Biochemist: The target is bacterial phosphopantetheine adenylyltransferase: MKTALVPGSFDPITAGHVDIIKRAATLFDHVVVAVLTNSKKQPLFSTVERKELIRTSLEGVENVSVEAFDGLLMDIAKQKDAVAIVKGLRSVTDFEYEAAMSSMNQAIDPSIQTVFLQTDPALSFVSSSIVKEVAKYEALPENLVPPHVADALRAKFADK

The starting minibinder is: DDDDYNKLYLYGEYEYEDGKLVVYISFQPKSKSKKVLAKIEEMKKELAKIFNKNPNVKYEFSVQ

This is the structural model for those sequences.
């Protein structure tokens, strides 16, 4: 059984994340979407909210689970017996930085591989931070996030 | 065991803030011994050389 770990803050999950997770689910026997809670940033959505938004976005994908973790990523990978960490690549610039970090990680612990999946070019500009910024000004375009995520964003900023 | 004690992992997240790419790099050491912290400082210097090539990219290091 080959398990992949897809880590992130997912605050919130975007269409780009959904694309990468679904494609990873076609390549591995199981995919763990790992919600990392040890962020230095103040999240817009609580851990419970983020997990529910992800779970709903991935309804119908049978081999994916969603879990929150406040520990070290390599401990999570060991706990899940993961063979790979999967990350989306949006640009050549992102790859340059990811390659540097991946080389350092390989030198320290070669037991875990990073697998990069090219982000759909139509989604290459989509990030959680951009989506939150656009939603703050009530200008969220369609299809940057799943519909229920768009509703959740609008609700968060309606009280502000 | 000694190798495990000295292990660490680098995790990056990418955000766009004020039209610029911001790269958040988290160092995730198993321990915060003097030897491991010194290694982290060395790695920060090497990464800074790469990031500093592009003035339109911001980056921030943290130790978890």
């Amino acid at each position: 059984m080959k398990t992949a770990l897809v880590p992130g803050s997912f605050d919130p999950i975007t269409a780009g994340h959904v694309d990468i997770i679904k494609r990873a689910a076609t390549l591995f026997d199981h995919v763990v979407v790992a919600v990392l809670t040890n962020s230095k940033k103040q999240p817009l959505f609580s851990t419970v909210e983020r997990k529910e938004l992800i779970r709903t976005s991935l309804e119908g994908v049978e081999n994916v689970s969603v879990e929150a973790f406040d520990g070290l990523l390599m401990d999570i990978a060991k706990q899940k017996d993961a063979v790979a960490i999967v990350k989306g690549l949006r640009s050549v610039t992102d790859f340059e930085y990811e390659a540097a970090m991946s080389s350092m990680n390989q030198a320290i612990d070669p037991s875990i591989q990073t697998v990069f999946l090219q982000t759909d070019p139509a989604l290459s500009f989509v990030s959680s931070s951009i989506v939150k910024e656009v939603a703050k000004y009530e200008a969220l375009p369609e299809n940057l996030v799943p519909p229920h995520v768009a509703d959740a964003l609008r609700a968060k900023f309606a009280d502000k | 065991d000694d190798d495990d004690y000295n292990k660490l992992y680098l995790y990056g997240e990418y955000e766009y803030e004020d039209g610029k790419l911001v790269v958040y790099i988290s160092f995730q050491p198993k321990s915060k011994s003097k030897k491991v912290l010194a290694k982290i400082e060395e790695m920060k210097k090497e990464l800074a050389k790469i990031f500093n090539k592009n003035p339109n990219v911001k980056y921030e290091f943290s130790v978890q």

Structural biologist: Every structure and binding effect here is computed rather than measured.

Biochemist: What happens with G12S and I50L? The binder's Gly12 makes a backbone hydrogen bond to target Lys87, and its Ile50 rests against target Glu96 and Tyr97.

Structural biologist: The pair gives a predicted gain and becomes the best design so far. Ser12 keeps the backbone bond, adds hydrogen bonds to target Lys87 and Glu98, and touches Met101. Leu50 retains isoleucine's partners. The new hydroxyl between two charged groups is the likelier cause, though neither mutation appears alone.

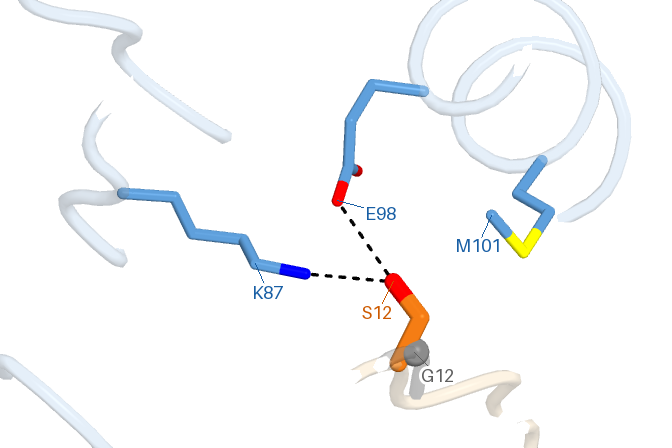
G12S near target Lys87, Glu98 and Met101, with the old residue gray, the new one orange and the target blue. Only one of the repeated predictions is pictured each time, with dashes for its possible hydrogen bonds; the text counts only contacts that most of the models share.

Biochemist: What about L50D, at the leucine lying against target Glu96 and Tyr97?

Structural biologist: That is a large predicted loss. Asp50 makes no consistent contact, probably because a short carboxylate covers Tyr97 poorly and is repelled by Glu96.

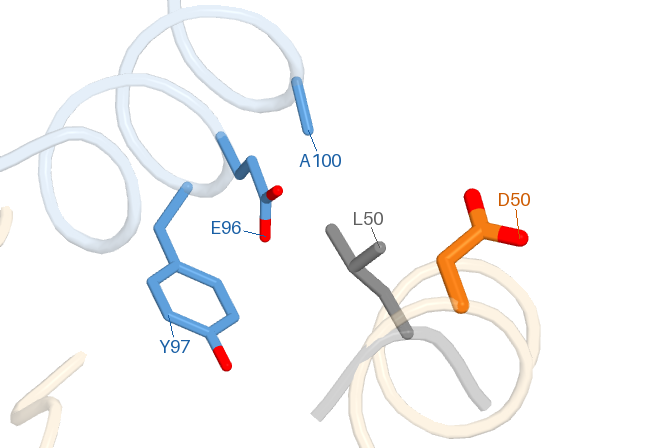
L50D with target Glu96, Tyr97 and Ala100.

Biochemist: And Y11K with P29M? Binder Tyr11 contacts target Pro7, Leu36 and Leu73 and hydrogen-bonds to the backbone of Pro7 and Gly8. Binder Pro29 only grazes target Leu72.

Structural biologist: This mutant scores far below the best design so far. Lys11 keeps only Leu36, binder residues 12 and 13 each lose a hydrogen bond, and Met29 stays peripheral. Putting a charge in the ring's largely nonpolar site looks costly, although replacing the proline may contribute.

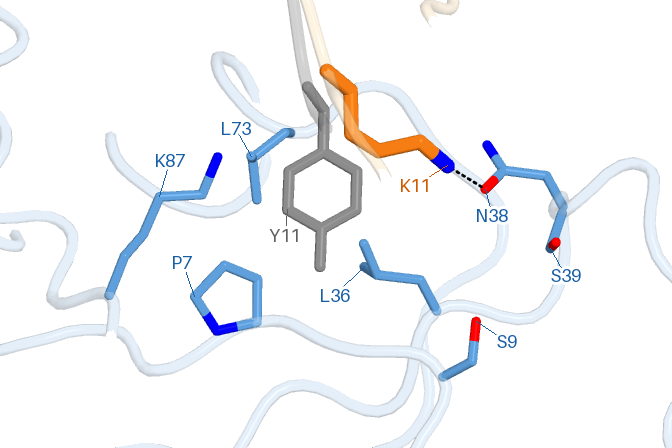
Y11K with target Pro7, Leu36 and Leu73.

Biochemist: How does L50A fare, again at the leucine touching target Glu96 and Tyr97?

Structural biologist: The predicted loss is large. Ala50 hardly reaches Tyr97, and binder Tyr14 loses touch with that ring too. Since alanine brings no charge, the position seems to need nonpolar bulk.

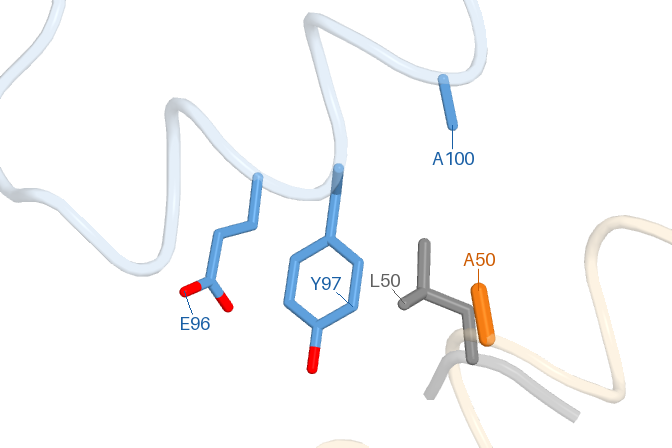
L50A with target Glu96, Tyr97 and Ala100.

Biochemist: What does Y9V do? Binder Tyr9 spans target Leu73, Met74, Ile85 and Asn105.

Structural biologist: It scores below the best design so far. Val9 touches only Met74. Valine suits a strand, but is apparently too short to fill this site.

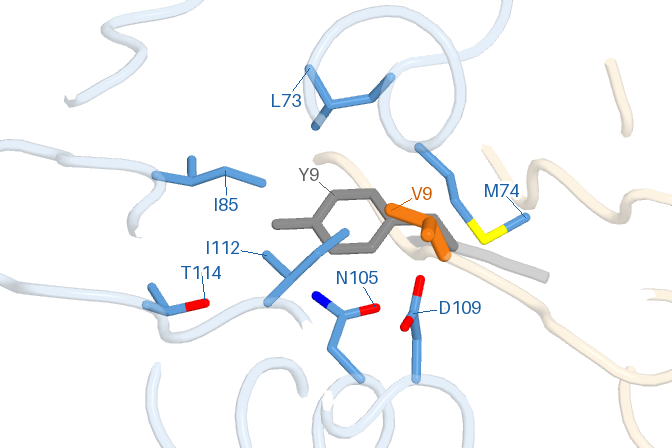
Y9V with target Leu73, Met74, Ile85 and Asn105.

Biochemist: And Y16D, where the binder's tyrosine leans on target Ile130?

Structural biologist: It brings a predicted gain and is carried forward. Asp16 still touches Ile130, while forming a salt bridge with target Arg90, a hydrogen bond to Ser127 and a backbone bond to Ser129. A small acid probably complements this polar, positively charged spot better than a ring does.

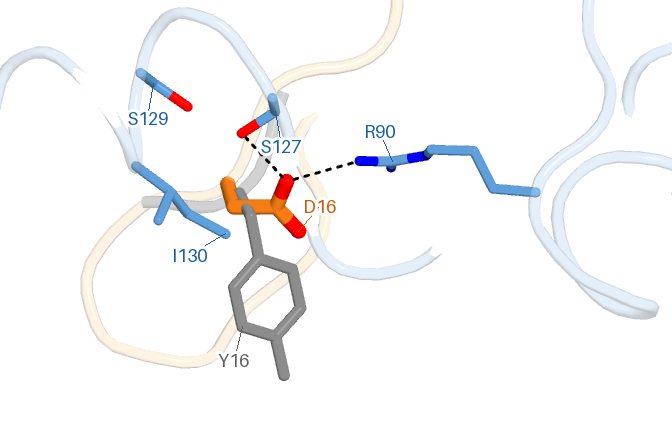
Y16D with target Arg90, Ser127, Ser129 and Ile130.

Biochemist: What about Y11F with L47W? Binder Tyr11 sits among target Pro7, Leu36 and Leu73, bonding to the Gly8 backbone, and binder Leu47 meets target Met101 and Met104.

Structural biologist: Together they cause a large predicted loss, and the binder cannot be placed reliably. Phenylalanine lacks the hydrogen-bonding hydroxyl, and tryptophan may crowd the methionines. Either could be responsible.

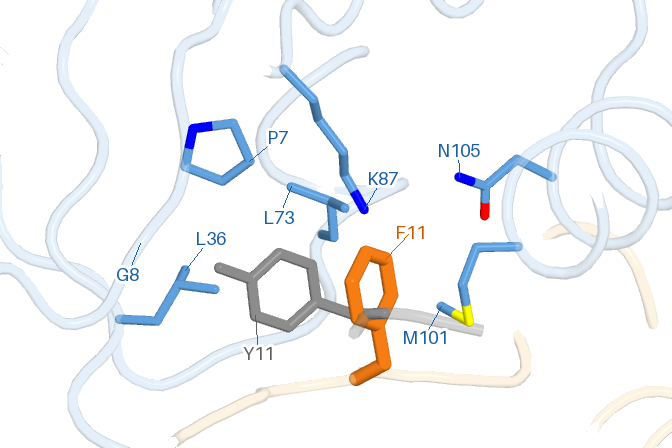
Y11F with target Pro7, Gly8, Leu36 and Leu73.

Biochemist: How about Y14M and V23I? Binder Tyr14 contacts target Asp94, Tyr97 and Glu98, hydrogen-bonding to the last, and binder Val23 touches Tyr97.

Structural biologist: The mutant scores about level with the best design so far, which stays in place. Met14 keeps all three neighbours without the hydrogen bond, and Ile23 still meets Tyr97. Covering this helix may matter more than that bond, unless the mutations offset each other.

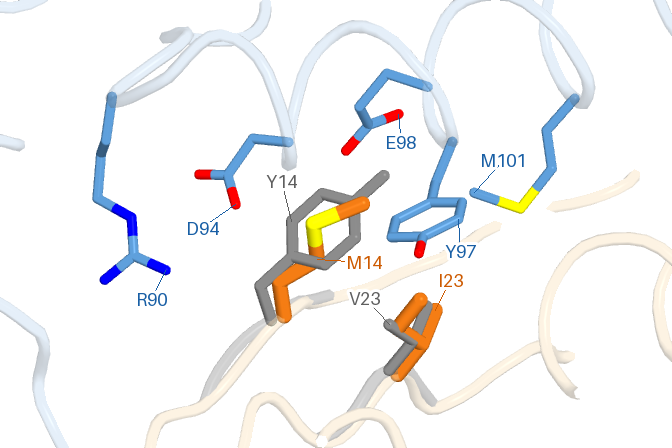
Y14M and V23I with target Asp94, Tyr97 and Glu98.

Biochemist: And D16Y with L21K? Binder Asp16 engages target Arg90, Ser127, Ser129 and Ile130, while binder Leu21 touches target Tyr97.

Structural biologist: They give a predicted loss. Tyr16 gives up Arg90 and Ser127. Lys21 trades Tyr97 for a salt bridge with target Asp94, and binder Tyr14 loses Tyr97 and Glu98. Undoing the earlier gain at 16 could suffice to explain this, so the lysine's own effect is unclear.

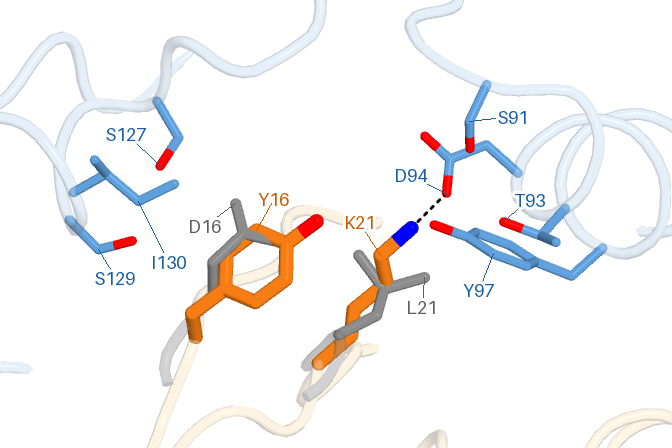
D16Y and L21K with target Asp94, Tyr97, Ser127, Ser129 and Ile130.

Biochemist: What of L47E with L50Y? The binder's Leu47 lies against target Met101 and Met104, and its Leu50 against Glu96 and Tyr97.

Structural biologist: This scores far below the best design so far, with no dependable binding arrangement. A charge between methionines is plausibly unfavorable, and tyrosine may fit poorly at 50, but the effects cannot be separated.

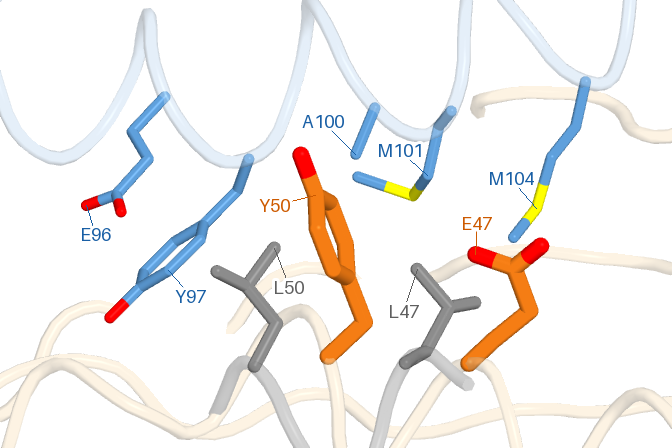
L50Y and L47E overlaid on the earlier design's pose, with target Glu96, Tyr97, Met101 and Met104.

Biochemist: Suppose L47E, at that same methionine contact, comes with E15G? Binder Glu15 forms a salt bridge with target Lys40 and hydrogen bonds to Ser129.

Structural biologist: Again the predicted loss is large and the placement uncertain. Glycine removes the carboxylate and may loosen the strand. The shared L47E is a suspect in both mutants, though it never appears alone.

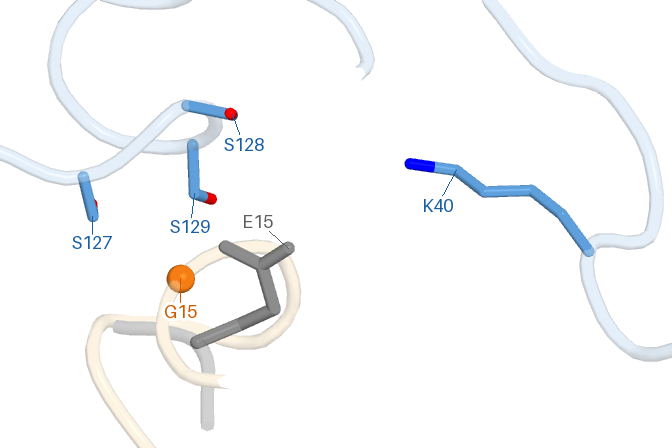
E15G with target Lys40 and Ser129.

Biochemist: What about K7Y and I25V? Binder Lys7 forms a salt bridge with target Asp109, and binder Ile25 touches target Met101.

Structural biologist: The result is a large predicted loss, without a trustworthy model of the complex. Tyrosine cannot supply the charge, and valine offers less nonpolar surface, so both may contribute.

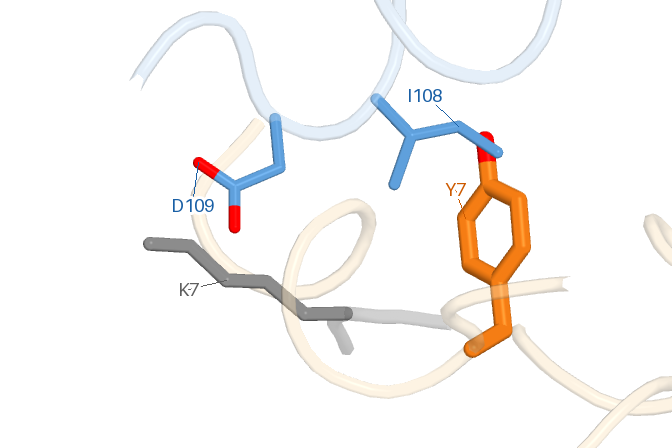
K7Y overlaid on the earlier design's pose, with target Ile108 and Asp109.

Biochemist: And Y5I? Binder Tyr5, in the first helix, has no consistent contact with the target.

Structural biologist: It scores far below the best design so far, and the binder's position becomes uncertain. The contacts don't explain this. Perhaps the tyrosine supports the binder's own fold.

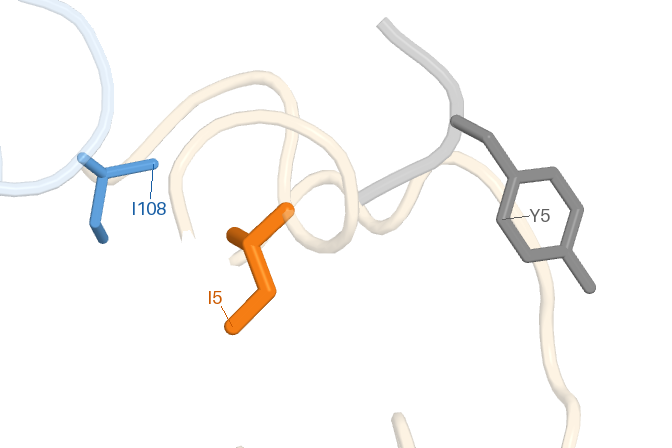
Y5I overlaid on the earlier design's pose, with target Ile108.

Biochemist: How do E46K and V57I fare? Binder Glu46 rests against target Met104, and binder Val57 against target Tyr97.

Structural biologist: They bring a large predicted loss, with no reliable docking. Reversing the charge could disturb the binder's helix, or the extra carbon could crowd Tyr97, but both are conjecture.

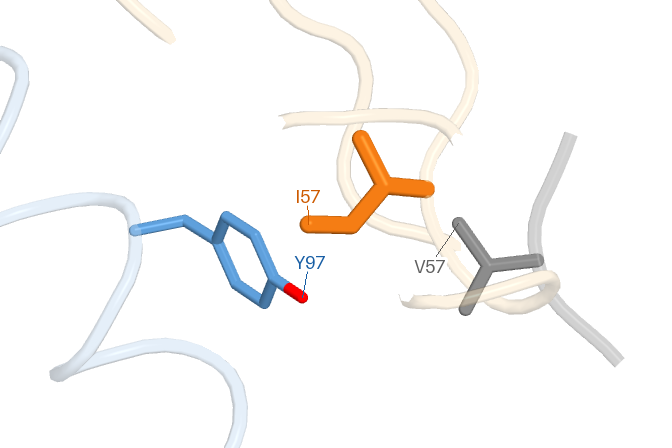
V57I with target Tyr97.

Biochemist: What about L50K with Q64K? Binder Leu50 adjoins target Glu96 and Tyr97. Binder Gln64 touches target Asn38 and Leu72 and hydrogen-bonds to the Gly71 backbone.

Structural biologist: The mutant falls far below the best design so far, and its placement is unresolved. Lysine might in principle pair with Glu96, but a penalty would fit the apparent preference for leucine-like bulk at 50. Q64K may share the blame.

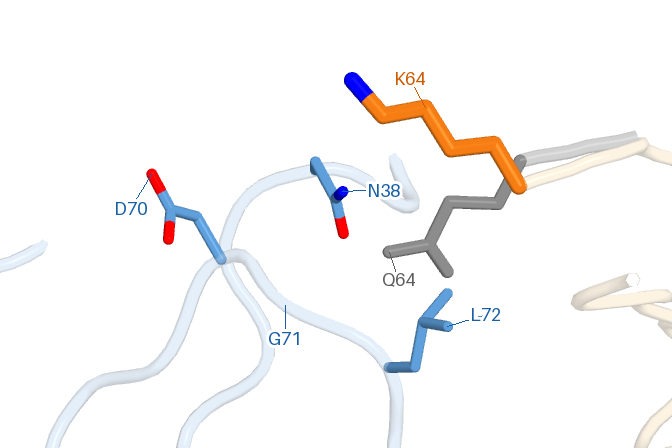
Q64K overlaid on the earlier design's pose, with target Asn38, Gly71 and Leu72.

Biochemist: And E13L with E15H? Binder Glu13 touches target Gly8 and hydrogen-bonds to Ser9, while binder Glu15 engages target Lys40 and Ser129.

Structural biologist: A large predicted loss follows, and no clear binding mode emerges. Both carboxylates disappear from a polar stretch, where leucine's side chain cannot hydrogen-bond and histidine cannot replace the negative charge. Their separate costs are unknown.

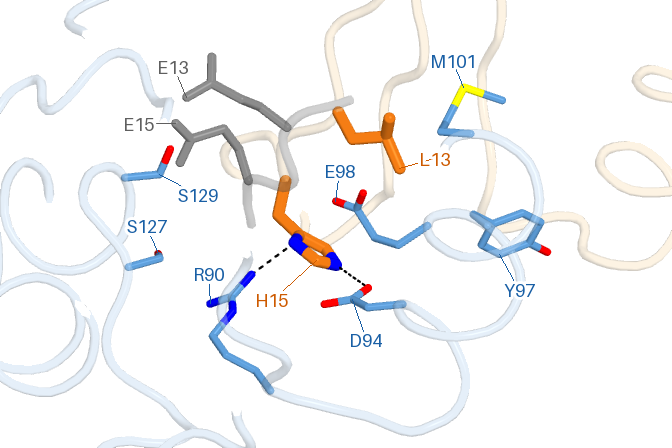
E15H and E13L with target Arg90, Ser127 and Ser129.

Biochemist: What happens with Y9R and Y14H? The binder's Tyr9 contacts target Leu73, Met74, Ile85 and Asn105, and its Tyr14 contacts Asp94, Tyr97 and Glu98.

Structural biologist: They score far below the best design so far. Arg9 keeps Met74 and Asn105 and hydrogen-bonds to target Thr114, but loses Leu73 and Ile85. His14 bonds to Asp94 and Glu98 but loses Tyr97. The new polar bonds seemingly fail to repay the lost nonpolar contact.

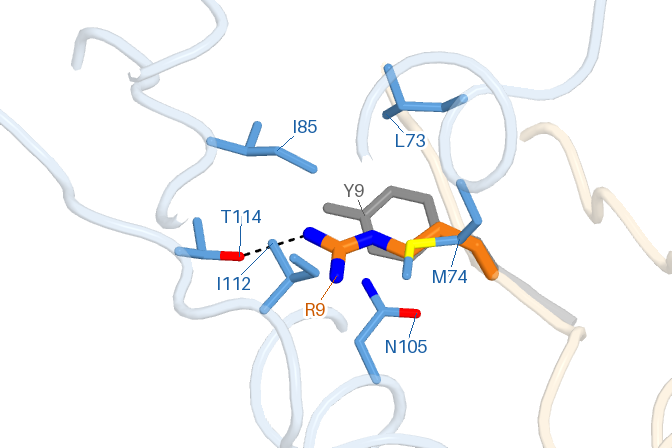
Y9R with target Leu73, Met74, Ile85, Asn105 and Thr114.

Biochemist: And L8N with Q64S? Binder Leu8 touches target Ile108, and binder Gln64 meets target Asn38, Gly71 and Leu72.

Structural biologist: The predicted loss is large, leaving the binder's location in doubt. Asparagine is a poor partner for isoleucine, and serine may be too short to reach Gly71. Neither is isolated.

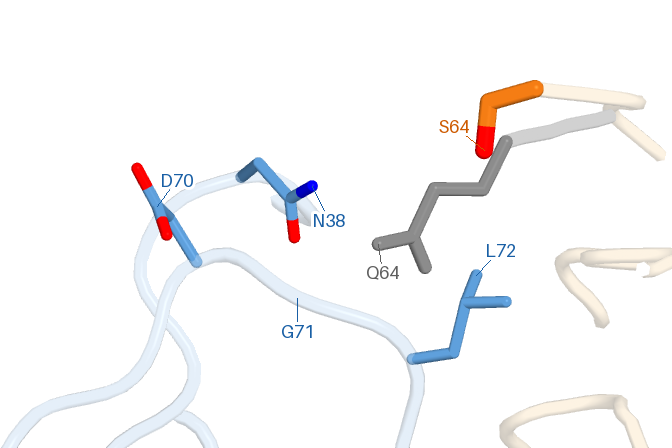
Q64S overlaid on the earlier design's pose, with target Asn38, Gly71 and Leu72.

Biochemist: Which design comes out best overall?

Structural biologist: The one carrying G12S, I50L and Y16D, which scores far above the start and has a confidently predicted interface: DDDDYNKLYLYSEYEDEDGKLVVYISFQPKSKSKKVLAKIEEMKKELAKLFNKNPNVKYEFSVQ

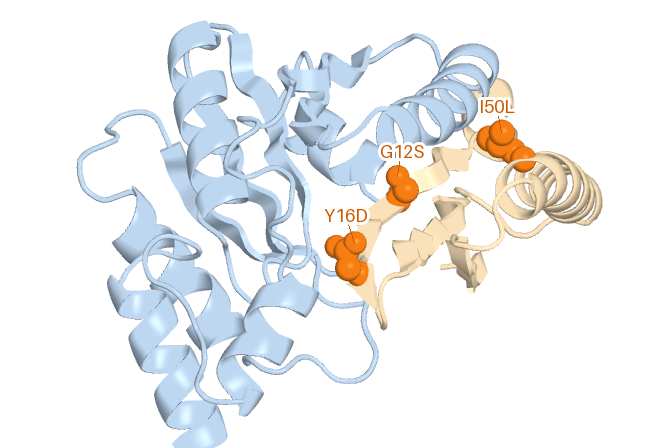
The final complex, with the target pale blue, the binder pale orange and the side chains that differ from the start as orange spheres.

Biochemist: What does this target want from a binder?

Structural biologist: The predictions favor a first strand that is mostly hydrophobic at one end and polar at the other. Binder Tyr9 and Tyr11 cover the nonpolar surface around target Leu73, with Leu8 and Leu10 facing Ile108 and Met104. Further along, they favor serine at 12, between target Lys87 and Glu98, and acids at 13, 15 and 16, facing target Ser9, Lys40 and Arg90 respectively. Binder Lys7 and Gln64 add polar contacts at the edges.

They also favor nonpolar cover for the target helix bearing Tyr97, Met101 and Met104, notably from binder Leu47 and Leu50. Position 14 accepts tyrosine or, alongside V23I, methionine.

The clearest things to avoid are aspartate or alanine at 50, valine at 9, and isoleucine at 5, despite its lack of steady contact. Charges at 9, 11 or 47 and removal of the acids at 13 and 15 also look unfavorable, though that evidence comes only from paired mutations.